# Side-chain swaps in a nanobody against a Pseudomonadota transposase

The target was a Pseudomonadota protein annotated as "transposase and inactivated derivatives", possibly just one domain of it.

Target sequence: MARLARVVIPGHPHHVTQRGNGRARTFFEDGDYALYRDLLAANCKAADVQVWAWCLMPNHVHLILVPSDPDGLRRALARVHRSYAGAIQARRKRTGHFWILR

Starting nanobody: QVQLQESGGGLVQPGGSLRLSCAASGSISSFILIGWYRQAPGKQRELVAAIVNGGKIYYADSVKGRFTISRDNAKNTVYLQMNSLKPEDTAVYYCTAISPSRRGEYWGQGTQVTVSS

Structure prediction before any mutation:
Amino acid sequence: MARLARVVIPGHPHHVTQRGNGRARTFFEDGDYALYRDLLAANCKAADVQVWAWCLMPNHVHLILVPSDPDGLRRALARVHRSYAGAIQARRKRTGHFWILR
Amino acid sequence: QVQLQESGGGLVQPGGSLRLSCAASGSISSFILIGWYRQAPGKQRELVAAIVNGGKIYYADSVKGRFTISRDNAKNTVYLQMNSLKPEDTAVYYCTAISPSRRGEYWGQGTQVTVSS
């Protein structure tokens, strides 16, 4: 689960961060950044979450997201991060936690 | 480490204007977001205006057309020009910034704006 503020307020921007497990890299090639952005756009659109900004670092991400309801951030982020991690771990033939859980 | 210091708050009559300034102790050109939030008594803190990376500007619906955010990167300062002020604008106004650094989020101490006849 991506790190969220304790209180989600619809209509307001939220600073969301997510890091790789054990400070591991999360982006390995240019296509990985593009995949993450595509997943972010599709899943945020589906959850009615606006994306105001993103900053993708090699081992973590920063997002500024604006949900329309109290659960939209959780739904969108869970799908983005599971789908992205699944694609990367399959390509790299790895198992276990890709993202830090805490 | 970035420190943010607000100034320019005060008491003003309805219809009046104020200009808030926020001086940063470091460069603001690399921030993901820099802007202004406000909190009225008994209410949640809410966004007023922000500049995000890439330069796009966002305003709360309640202030569009009345408030203007701007920045001067050479002075590491962001401004909020507040025109046509209403009693509903009464709040503590906070300068805020989000950077890609480990700690991420910075807040000023706040400056009071009171709009009253």

The site comprised target strand residues His14, His15, Thr17, Gln50 through Cys55, Met57, His62 and Ile64, plus loop residues Arg3, Leu4, His12 and Pro13. Numbering is sequential along each chain, not by an antibody scheme.

All structures and outcomes here were computed, with nothing measured in an assay. Each variant was built from and compared with the best design so far, called the reference.

## 1. Tyr58→Ser and Ser99→Arg

I'd call Tyr58→Ser with Ser99→Arg a big loser for predicted binding. In CDR2, Tyr58 had rested against target Trp52, while Ser99 in CDR3 only grazed target His62. The variant had no reliable docked arrangement. Losing an aromatic contact could have hurt, as could introducing a long, charged side chain.

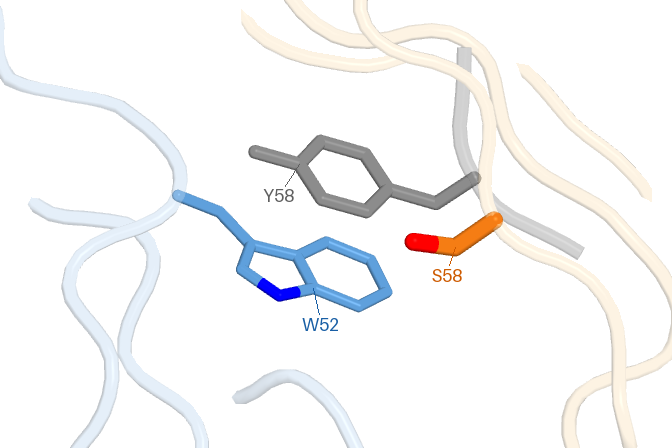
Tyr58→Ser beside target Trp52, with the old side chain gray, the new one orange and target residues blue. Dashes in these pictures mark polar contacts in a single prediction; a bond that most other predictions lack is treated as absent in the text.

## 2. Asn53→Ser and Ile98→Ala

With Asn53→Ser and Ile98→Ala in place, predicted binding fell sharply. Asn53 in CDR2 had brushed target Ala53 and Trp54, and Ile98 in CDR3 had packed against target His15. Both swaps shortened side chains, but the complex became too uncertain to show which mattered.

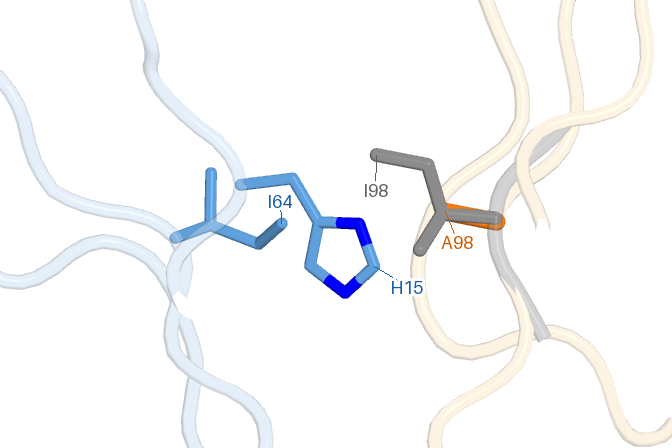
Ile98→Ala, overlaid on the earlier pose, with target His15 and Ile64.

## 3. Val52→Tyr, Tyr58→Arg, Ser99→Pro and Ser101→Ile

Basically, Val52→Tyr, Tyr58→Arg, Ser99→Pro and Ser101→Ile pushed predicted binding far downward. Binder Val52 and Tyr58 had both leaned on target Trp52, with Val52 also reaching target Ala53. The two serines had only skimmed target His62. No convincing placement remained. Crowding around the tryptophan and a stiffened CDR3 were both possible causes.

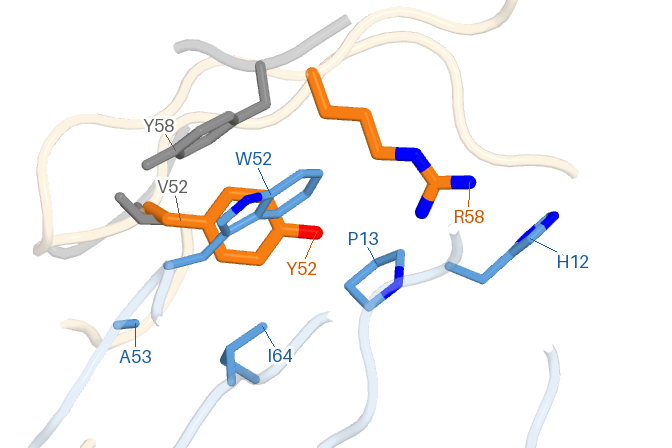
Val52→Tyr and Tyr58→Arg with target Pro13, Trp52 and Ala53.

## 4. Ile98→Leu

I'd call Ile98→Leu a heavy loser in the prediction. Isoleucine's contact with target His15 gave way to a complex with no dependable orientation. Leucine is the same size but branches farther from the backbone, so I suspect shape mattered more than greasiness. The starting design remained the reference.

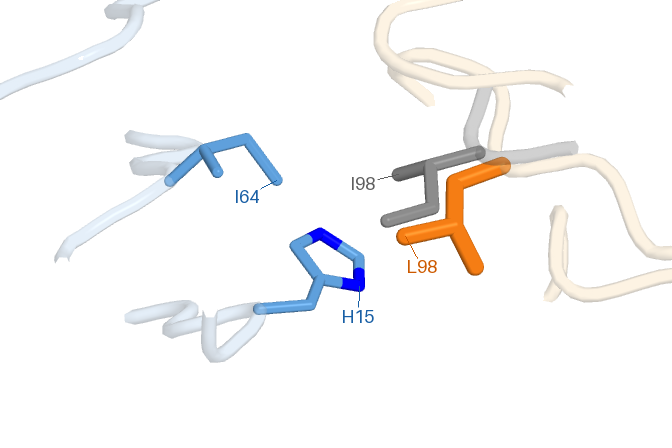
Ile98→Leu near target His15 and Ile64.

## 5. Glu105→Phe

With Glu105→Phe in place, predicted binding rose. The CDR3 glutamate had packed against and hydrogen-bonded to target His15, whereas phenylalanine just grazed target Pro13. Elsewhere, binder Leu33 gained target Ile64, framework Leu47 lost target Pro13, and binder Arg103 settled against target Arg3 despite their like charges.

The ring's own contact hardly explained the gain, which may have come from the interface resettling. This variant became the reference.

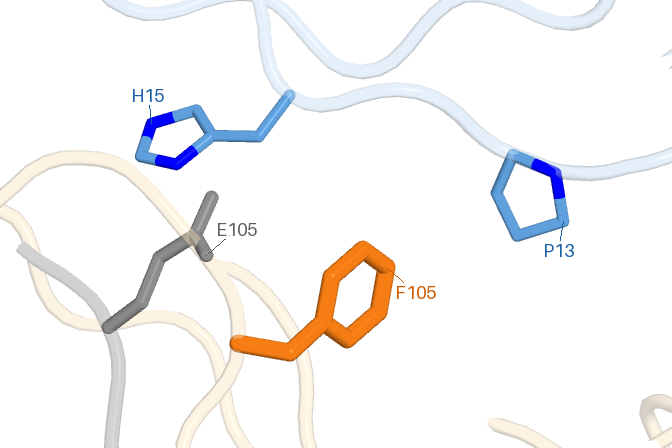
Glu105→Phe with target Pro13 and His15.

## 6. Ile32→Leu and Ile98→Ser

Basically, Ile32→Leu with Ile98→Ser pushed predicted binding upward. In CDR1, Leu32 kept isoleucine's contacts with target Cys55, His62 and Ile64 and added target His15. Ser98 replaced packing against target His15 and Ile64 with a hydrogen bond to that histidine. Binder Leu33 moved from target Ile64 to Pro13 and Trp52, and binder Pro100 reached target Met57.

The swaps may have cooperated, with leucine covering the histidine while serine's hydroxyl satisfied a ring nitrogen. Neither was tested alone, and both went into the new reference.

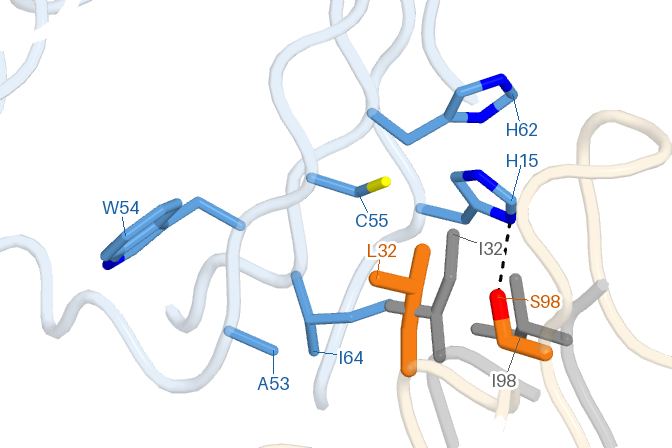
Ile32→Leu and Ile98→Ser with target His15, Cys55, His62 and Ile64.

## 7. Arg102→Asn

I'd call Arg102→Asn neutral for predicted binding. This CDR3 arginine had only brushed target His15, and asparagine brushed both His15 and His62. Binder Pro100 lost its contact with target Met57. The charge at this peripheral position apparently contributed little, and the reference kept Arg102.

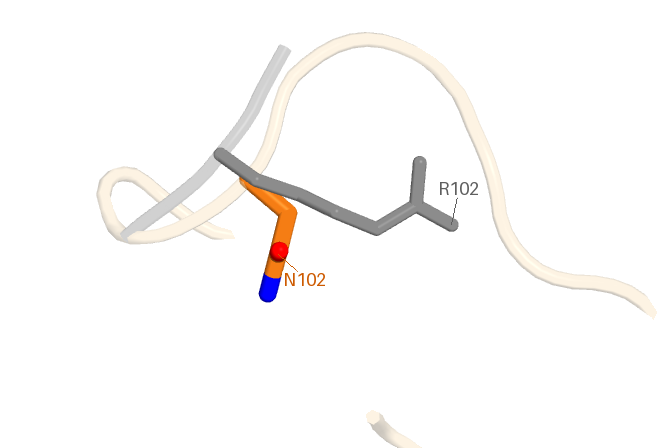
Arg102→Asn, with no target residue close enough to be drawn.

## 8. Leu33→Phe, Asn53→Tyr, Arg102→Lys and Gly104→Leu

With Leu33→Phe, Asn53→Tyr, Arg102→Lys and Gly104→Leu in place, predicted binding dropped steeply. Phe33 kept target Pro13 but lost Trp52. Tyr53 gave up the hydrogen bond that asparagine made to the backbone of target Trp54, and Leu104 gave up glycine's backbone hydrogen bond to target His15. Lys102 stayed marginal.

Binder Arg103 gained target His15, while Pro100 lost target Met57. The larger side chains probably disturbed close-fitting contacts, though no single swap could be blamed.

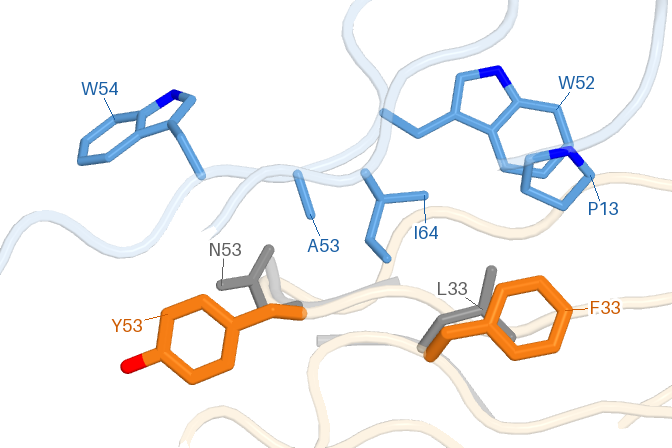
Leu33→Phe and Asn53→Tyr with target Pro13, Trp52, Ala53 and Trp54.

## 9. Leu33→Ile

Basically, Leu33→Ile sent predicted binding a long way down. The CDR1 leucine had spanned target Pro13 and Trp52, but with isoleucine the nanobody could not be placed reliably. Branching next to the backbone may have suited this hydrophobic patch less well.

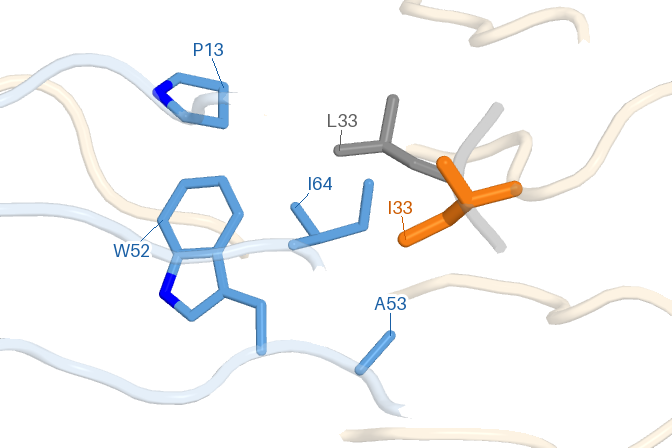
Leu33→Ile near target Pro13, Trp52 and Ile64.

## 10. Leu32→Ile, Tyr58→Glu, Ser99→Arg and Gly104→Asp

I'd call Leu32→Ile, Tyr58→Glu, Ser99→Arg and Gly104→Asp a major loser as modelled. The swaps hit Leu32's hydrophobic contacts, Tyr58's contact with target Trp52, the lightly engaged Ser99 and Gly104's hydrogen bond to target His15. No trustworthy complex emerged. New charges near the interface could have been costly to bury, but the effects were inseparable.

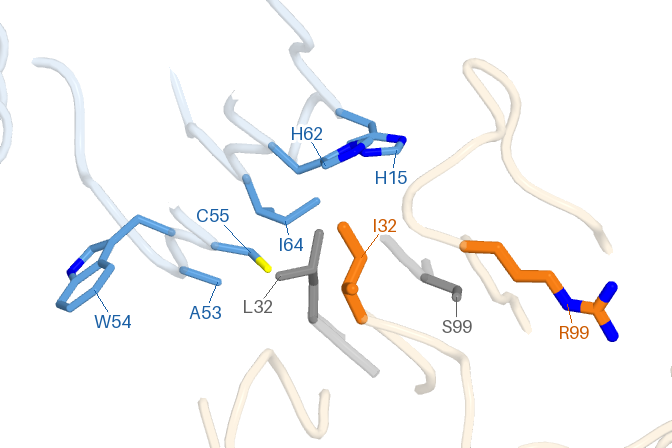
Leu32→Ile and Ser99→Arg with target His15, Cys55, His62 and Ile64.

## 11. Leu32→Val

With Leu32→Val in place, predicted binding plunged. Leucine had reached target His15, Cys55, His62 and Ile64, and the valine variant found no credible docking. Being one carbon shorter, valine probably could not fill that space.

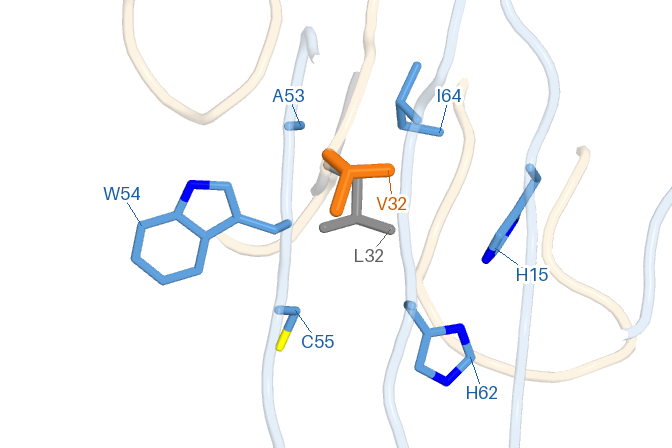
Leu32→Val, overlaid on the earlier pose, with target His15, Cys55, His62 and Ile64.

## 12. Phe105→Ser

Basically, Phe105→Ser drove predicted binding far downward. In the current reference, the ring lay against target Pro13, His14 and His15, whereas serine made no lasting contact. Binder Ser98 went from hydrogen-bonding target His15 to merely touching it, Pro100 lost target Met57, and Arg103 lost target Thr17.

New contacts from binder Leu33 to target Ile64 and Leu47 to target Pro13 did not compensate. I inferred that the ring both covered target surface and helped position CDR3.

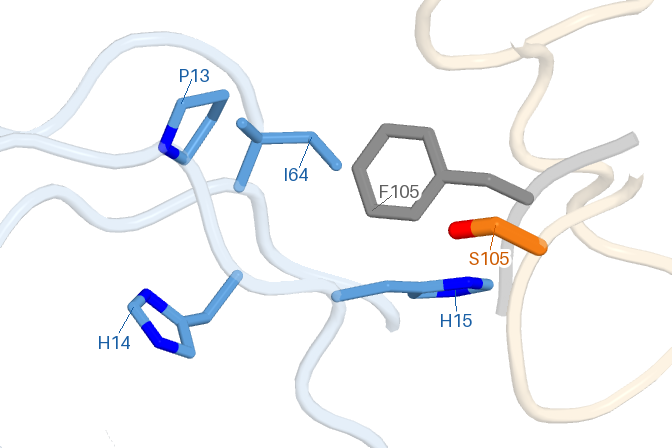
Phe105→Ser with target Pro13, His14 and His15.

## 13. Tyr58→Phe and Arg103→Pro

I'd call Tyr58→Phe with Arg103→Pro a draw for predicted binding. Phe58 still packed against target Trp52, suggesting the hydroxyl was dispensable. Pro103 in CDR3 kept target Thr17 but left Arg3, shedding a contact and a charge repulsion that may have offset each other. The reference was unchanged.

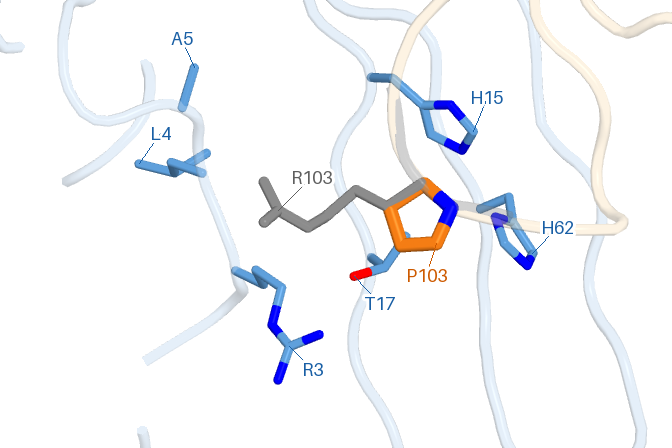
Arg103→Pro with target Arg3 and Thr17.

## 14. Leu33→Ile and Lys56→Arg

With Leu33→Ile and Lys56→Arg in place, predicted binding fell. Ile33 kept target Pro13 and Trp52 and added Ile64. In CDR2, where lysine had made no stable contact, Arg56 hydrogen-bonded to the backbone of target Trp52. Binder Arg103 bonded to the backbone of target Leu4, while Pro100 lost target Met57.

The loss was milder than with Leu33→Ile alone, so the arginine seemed to offer a partial rescue. Neither swap was kept from this variant.

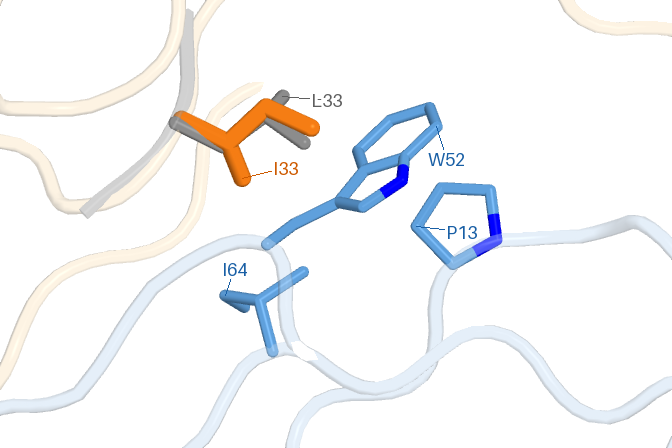
Leu33→Ile with target Pro13, Trp52 and Ile64.

## 15. Gly54→Asp, Lys56→Arg, Tyr58→Phe and Pro100→Thr

Basically, Gly54→Asp, Lys56→Arg, Tyr58→Phe and Pro100→Thr pushed predicted binding upward. Arg56 hydrogen-bonded to the backbone of target Val51 and Trp52, which lysine had not done, and Asp54 grazed target Trp54 where glycine had been free. Phe58 stayed on target Trp52. Thr100 preserved proline's packing against target Cys55, Met57 and His62, along with its backbone hydrogen bond to His62.

Arginine's forked group suits backbone carbonyls, making it a plausible contributor, but the credit belonged to the set. All four swaps entered the reference.

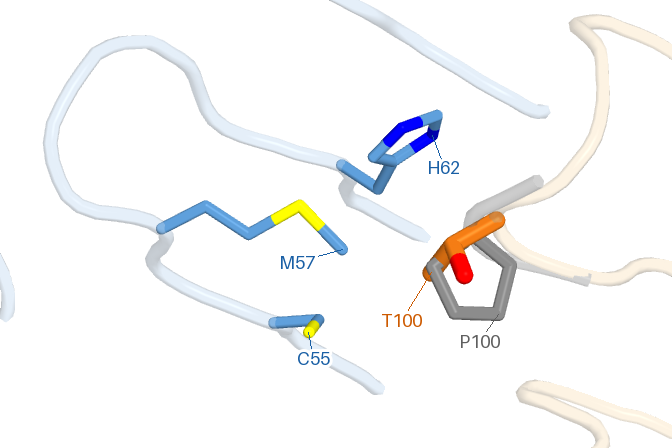
Pro100→Thr with target Cys55, Met57 and His62.

## 16. Leu32→Tyr, Val52→Leu, Asn53→Met and Arg103→Asp

I'd call Leu32→Tyr, Val52→Leu, Asn53→Met and Arg103→Asp a big loser for predicted binding. Tyr32 kept leucine's partners and added target Cys55, while Leu52 stayed on target Trp52. Asp103 replaced like-charge repulsion with salt bridges to target Arg3 and Arg19, and hydrogen-bonded to target Thr17.

However, Met53 lost the hydrogen bond to target Trp54's backbone, and binder Thr100 lost target Cys55, Met57 and its hydrogen bond to His62. Perhaps the bulky tyrosine displaced CDR3. The attractive charge pairs did not save the combination.

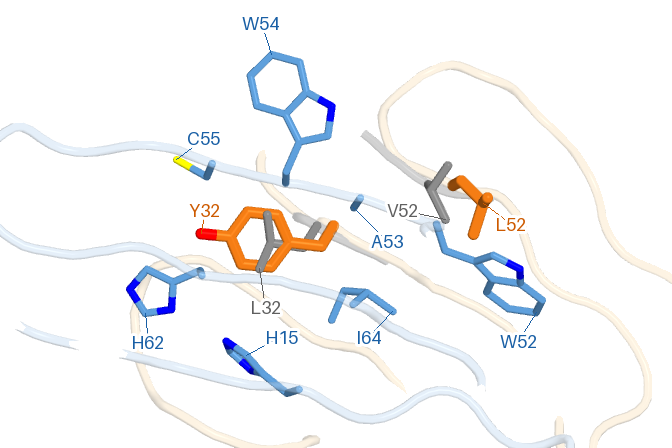
Leu32→Tyr and Val52→Leu with target His15, Trp52, Cys55, His62 and Ile64.

## The best design and what this target wants

Variant 15 was the best overall, with a confidently modelled interface and much better predicted binding than the start. It carried Ile32→Leu, Gly54→Asp, Lys56→Arg, Tyr58→Phe, Ile98→Ser, Pro100→Thr and Glu105→Phe.

Final nanobody: QVQLQESGGGLVQPGGSLRLSCAASGSISSFLLIGWYRQAPGKQRELVAAIVNDGRIFYADSVKGRFTISRDNAKNTVYLQMNSLKPEDTAVYYCTASSTSRRGFYWGQGTQVTVSS

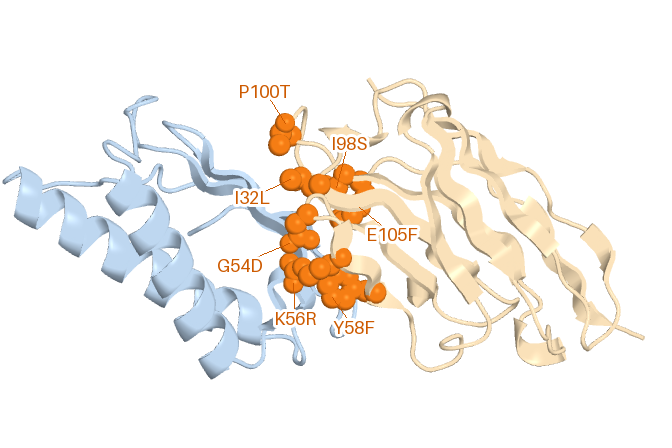
The final complex, with the target pale blue, the binder pale orange and the changed side chains as orange spheres.

The predictions favored closely fitted hydrophobic side chains across the target's strands. Binder Leu32 covered target His15, Ala53, His62 and Ile64, and Phe105 covered target Pro13 through His15. Binder Leu33, Leu47, Val52 and an aromatic ring at 58 surrounded target Trp52.

They also favored hydrogen bonds around that core: binder Asn53 and Arg56 to the target backbone, Ser98 and the Gly104 backbone to target His15, and the backbone at 100, proline or threonine, to target His62. Binder positions 102 and 103 appeared more tolerant.

The clearest things to avoid were valine at binder position 32, isoleucine at 33, serine at 105 and, in the starting background, leucine at 98. Replacing Asn53 or Gly104, or removing the ring at 58, also accompanied large predicted losses, though only in combination with other swaps.